User: The target is the mannose-1-phosphate guanyltransferase C-terminal domain-containing protein from Pentapetalae, possibly just one domain of it.

Target sequence: MVLPGFWMDIVDESAKIGEGCLIGPHVAIGSGCIVESGVRLSRCTLMRGVHVKKHACISTSIIGWHSTVGQWARVENMTILGKDVHVRDEIYSNGGVVLPHKEIKSNILNSEIVM

Starting nanobody, numbered sequentially: QVQLVESGGGLVQAGDSLRLSCAASGRTDGIARMAWFRQAPGKEREFVAAIWWSSGDTYYADSVRGRFTISKDNAKNTVNLRMNSLKSEDTAIYYCAAIEISSGYLDDDGELSIYWGQGTQVTVSS

Expert: All structures and outcomes here come from computed models assessed at the binding interface, not from measurements.

User: Is the nanobody's G104→F variant predicted to outperform the starting design at binding?

Expert: No, it is predicted to underperform. G104, in CDR3, grazes the target's M47 and W65, while phenylalanine finds no stable partner. Elsewhere, binder D57 gains a salt bridge to target R43, and binder W52 leaves target L3. The starting sequence remains the working design.

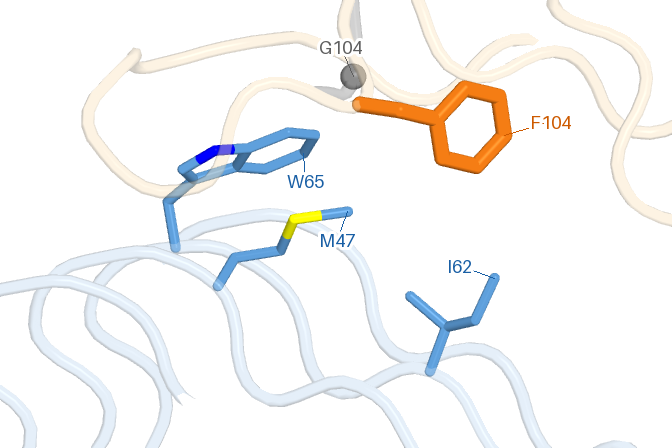
G104→F, with the old side chain gray, the new one orange, and target M47, I62 and W65 blue. In every panel, a dashed line is a polar contact in that particular model; the text counts only contacts that most of the models share.

User: If R33→L were the only difference from the working design, would predicted binding remain the same?

Expert: No, it would decrease sharply. R33, in CDR1, hydrogen-bonds to the target's S111 and the backbone of its M78 and G95, and rests against M78 and I80. Leucine's side chain cannot donate hydrogen bonds, and the variant has no reliable modelled pose, which suggests a polar anchor is lost. R33 stays.

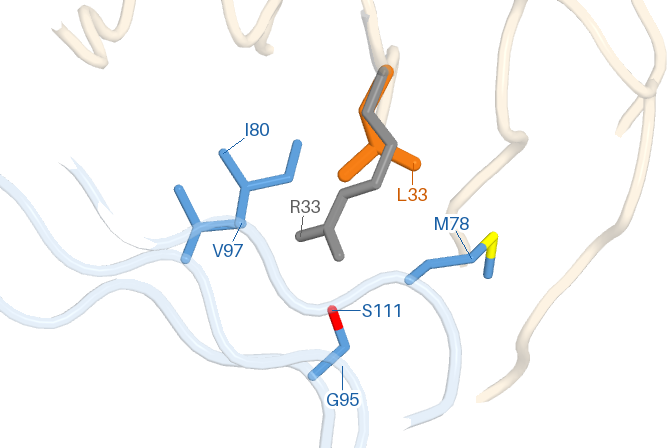
R33→L laid onto the earlier design's pose, with target M78, I80, G95 and S111.

User: What's Y59→L likely to do to binding?

Expert: Likely enhance it greatly. In CDR2, Y59 lies against the target's M78 and S111 and hydrogen-bonds to N94. Leucine keeps only M78. Meanwhile, binder Y105 gains target I10, and binder I101 loses target I62. These contacts don't readily explain so large a gain, though a smaller hydrophobic side chain may settle better beside methionine. Y59→L enters the working design.

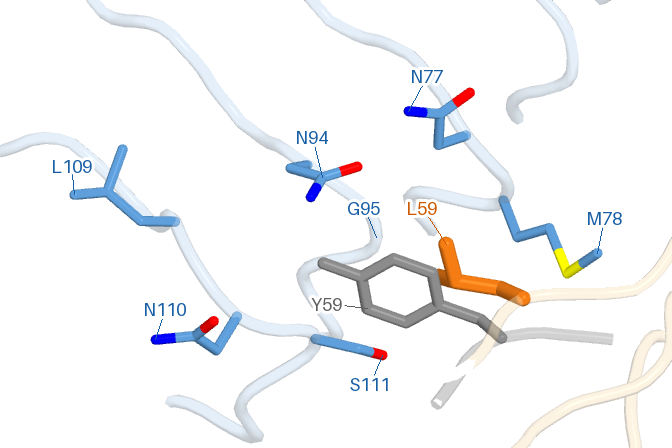
Y59→L near target N77, M78, N94 and S111.

User: With L59 in place, is G104→F predicted to outperform the working design?

Expert: No, it is predicted to underperform. The glycine skims target M1, M47 and W65, whereas the ring only brushes V2 and L3. Binder L106 gains a backbone hydrogen bond with target R48, but binder Y105 leaves target I10 and A28, and binder D107 nears the like-charged target D12. The loop seems to rearrange unfavorably, so the swap is dropped.

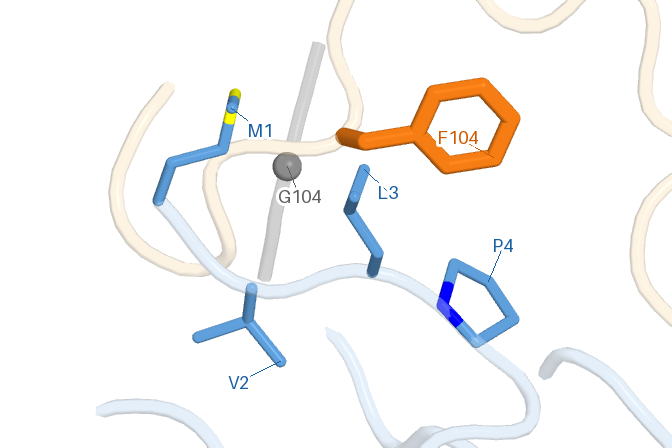
G104→F beside target M1, V2, L3 and P4.

User: If G110→L were the only change, would predicted binding remain the same?

Expert: No, it would fall steeply. This CDR3 glycine lightly touches target W65 and K83. Leucine reaches target M47, but binder I101 loses target W65 and binder Y105 loses target I10, despite some new contacts elsewhere. Glycine may supply room or a backbone shape that the loop needs, and it stays.

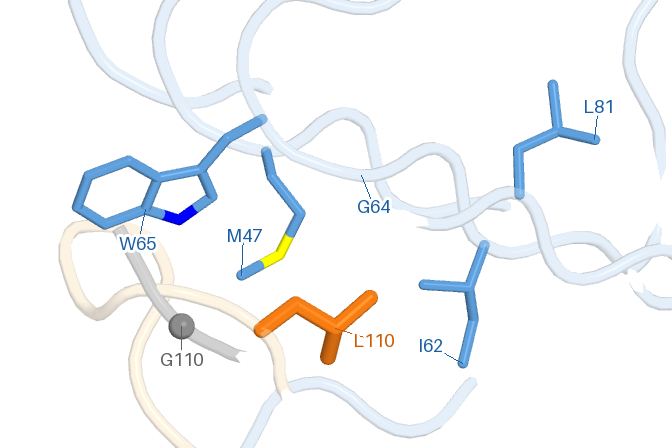
G110→L among target M47, I62, G64, W65 and L81.

User: What's A32→G likely to do to binding?

Expert: Likely diminish it substantially. A32, in CDR1, just reaches the target's I62 and I80, and glycine holds no lasting contact. Binder Y105 also comes away from target I10, A28 and I29. The lost contact is modest for such a drop, so the methyl group may also steady CDR1 beside the anchoring R33. A32 is kept.

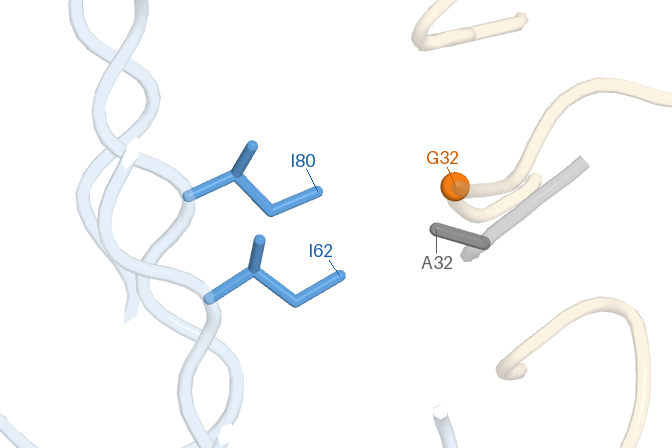
A32→G next to target I62 and I80.

User: Is the D107→S variant expected to outperform the working design?

Expert: No, they are expected to perform alike. In CDR3, aspartate grazes target R48 and W65, and serine grazes S31 and R48, so the charge seems dispensable. Binder Y105 loses target I10, A28 and I29, while binder L106 picks up target A28 and a backbone hydrogen bond with S31. Losing those Y105 contacts therefore need not be costly in itself. D107 stays.

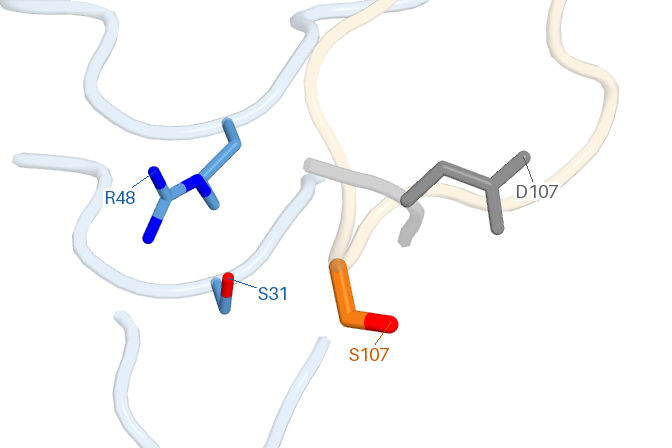
D107→S near target S31 and R48.

User: With D109→T as the only difference, would predicted binding remain the same?

Expert: No, it would decrease. D109, also in CDR3, lies against the target's K83 and forms a salt bridge with it. Neutral threonine makes no persistent contact, and binder L112 loses target G82. Unlike D107, this aspartate has a firm charge partner, which probably explains its value. It is retained.

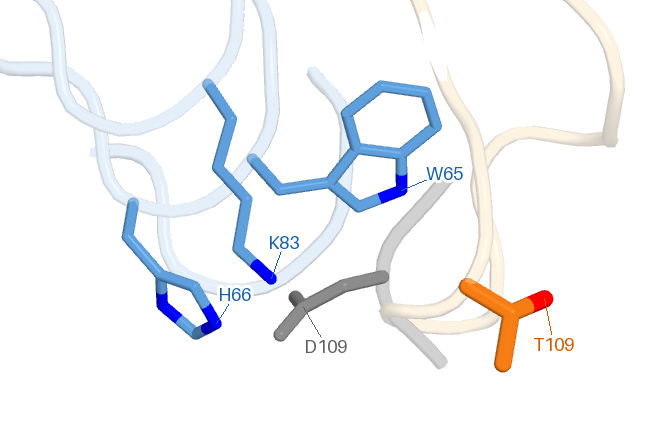
D109→T with target W65, H66 and K83.

User: What's S103→A likely to do to binding?

Expert: Likely enhance it. The CDR3 serine only skims target M47 and W65, while alanine settles against W65. Removing the hydroxyl leaves a small nonpolar side chain, plausibly a better match for the tryptophan ring. S103→A joins Y59→L in the working design.

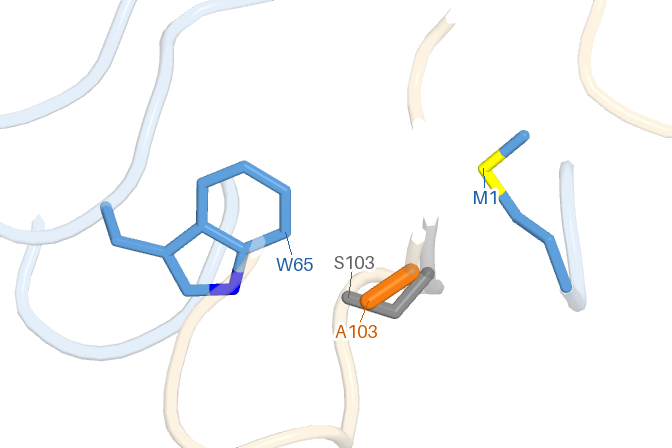
S103→A beside target M1 and W65.

User: Is the G110→Y variant predicted to outperform that design?

Expert: No, it is predicted to underperform badly. Where glycine hardly meets target W65 and K83, tyrosine presses against both, along with M47, G64 and G82, and hydrogen-bonds to the backbone of L81. Yet binder I101 trades target W65 for I80, and binder Y105 loses target I10 and A28. As with leucine, the added bulk appears to displace the rest of CDR3. G110 stays.

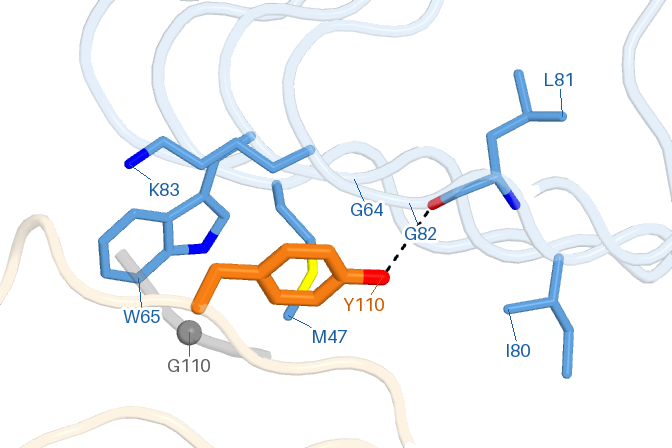
G110→Y amid target M47, G64, W65, L81, G82 and K83.

User: If L112→F were the only change, would predicted binding remain the same?

Expert: No, it would decrease. L112, in CDR3, sits on the target's I80 and G82. Phenylalanine keeps these and extends to L81, V97, V98 and L99, but binder A103 loses target W65 and binder Y105 loses target I10 and A28. The ring may gain its wider footprint at the expense of the loop's overall fit. The swap is set aside.

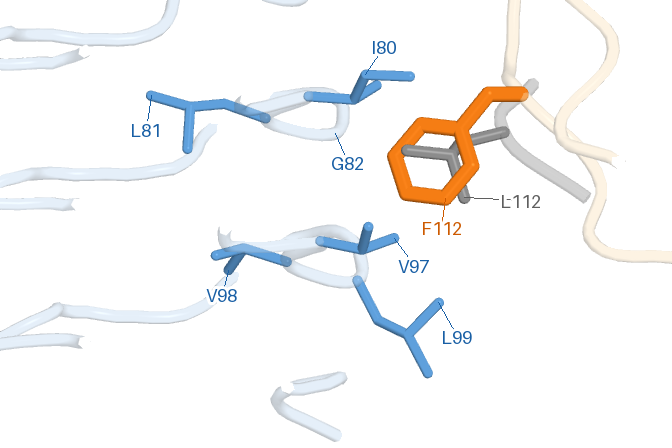
L112→F against target I80, L81, G82, V97, V98 and L99.

User: Now that A103 is its neighbor, what's G104→F likely to do to binding?

Expert: Likely diminish it. Glycine's light touch on target M47 and W65 again gives way to a ring with no stable partner. Binder Y105 leaves target I10, A28 and I29 as binder L106 moves onto target A28 and G30. Phenylalanine may restrict the loop while offering little in return, so G104 remains.

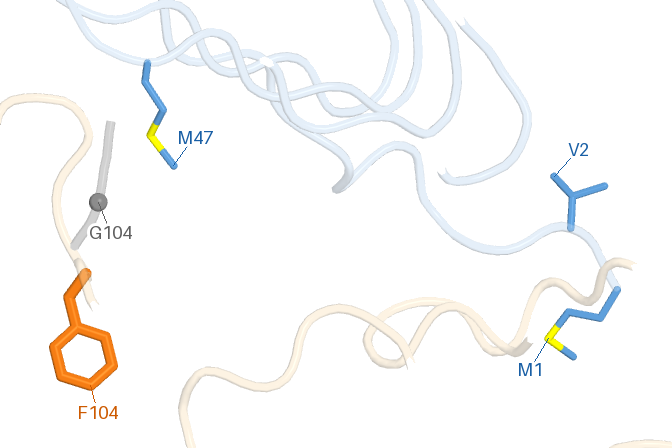
G104→F near target M1, V2 and M47.

User: Is the L112→V variant predicted to outperform the working design?

Expert: No, it is predicted to underperform. Valine touches target I80 and G82 just as leucine does. However, binder I114 loses target L99 and binder Y105 loses target T45, although binder I101 gains target I62. With both a larger and a smaller replacement faring worse, leucine's size and shape seem the closest fit. L112 stays.

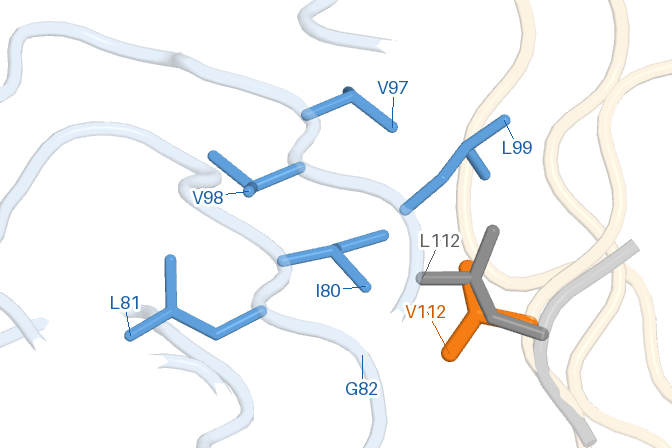
L112→V with target I80, G82, V97 and L99.

User: If R33→K were the only difference, would predicted binding remain the same?

Expert: No, it would increase. Lysine preserves the hydrogen bonds to the target backbone at M78 and G95 and the contact with I80, while giving up arginine's bond to S111 and its packing against M78. Together with the leucine result, this points to the backbone bonds as the important feature. The slimmer cationic tip may fit them better, though the contacts alone don't explain the gain. R33→K is carried forward.

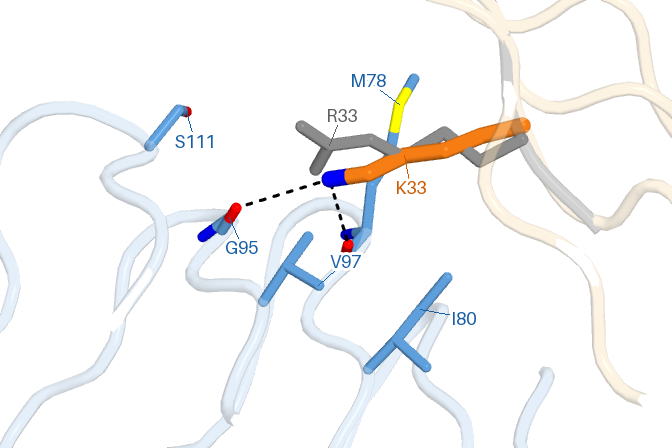
R33→K with target M78, I80, G95 and S111.

User: What's G110→R likely to do to binding?

Expert: Likely diminish it. Arginine leans on target W65, which glycine only grazes, but binder A103 loses that same tryptophan. Binder Y105 also leaves target I10 and A28. Aliphatic, aromatic and charged replacements all fare worse here, suggesting that a side chain disturbs how the loop meets W65. Glycine is kept.

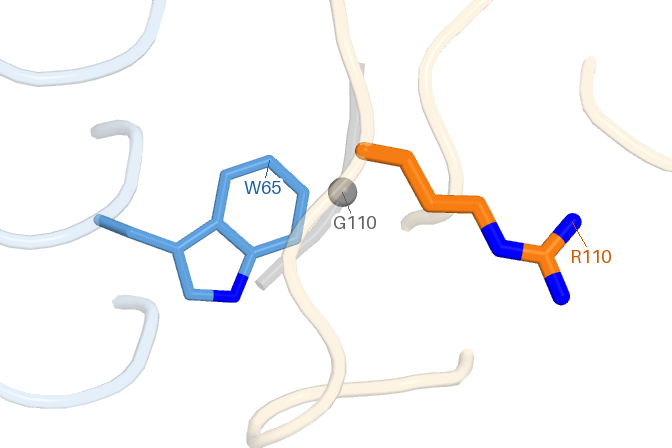
G110→R beside target W65.

User: Which design comes out best overall, and what does this target want from a binder?

Expert: The best carries R33→K/Y59→L/S103→A. It has a confidently modelled interface and is predicted to bind far better than the starting nanobody.

Final sequence: QVQLVESGGGLVQAGDSLRLSCAASGRTDGIAKMAWFRQAPGKEREFVAAIWWSSGDTLYADSVRGRFTISKDNAKNTVNLRMNSLKSEDTAIYYCAAIEISAGYLDDDGELSIYWGQGTQVTVSS

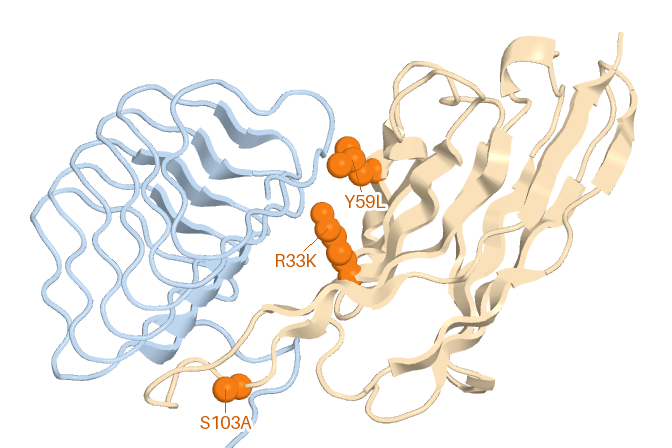
The whole final complex, with the target pale blue, the binder pale orange and side chains that differ from the start as orange spheres.

The predictions favor a cationic hydrogen-bond donor at binder position 33, preferably lysine, facing the target backbone at M78 and G95. They also favor leucine at 59 against target M78, alanine at 103 against target W65, aspartate at 109 paired with target K83, and leucine at 112 over target I80 and G82.

Other modelled contacts are largely hydrophobic, though no step tests them directly. Binder W52, I99 and I101 gather around target I80, binder F37, I114 and W116 meet target I113, and binder Y105 covers the patch around target A28 and M47. Binder D108 adds a salt bridge to target R48.

Position 107 tolerates serine, but the predictions favor keeping A32, G104 and G110. They argue against removing the charge at 33 or 109, resizing L112, or adding bulk at those glycines, since extra contacts at one residue can come with a poorer fit for the whole loop.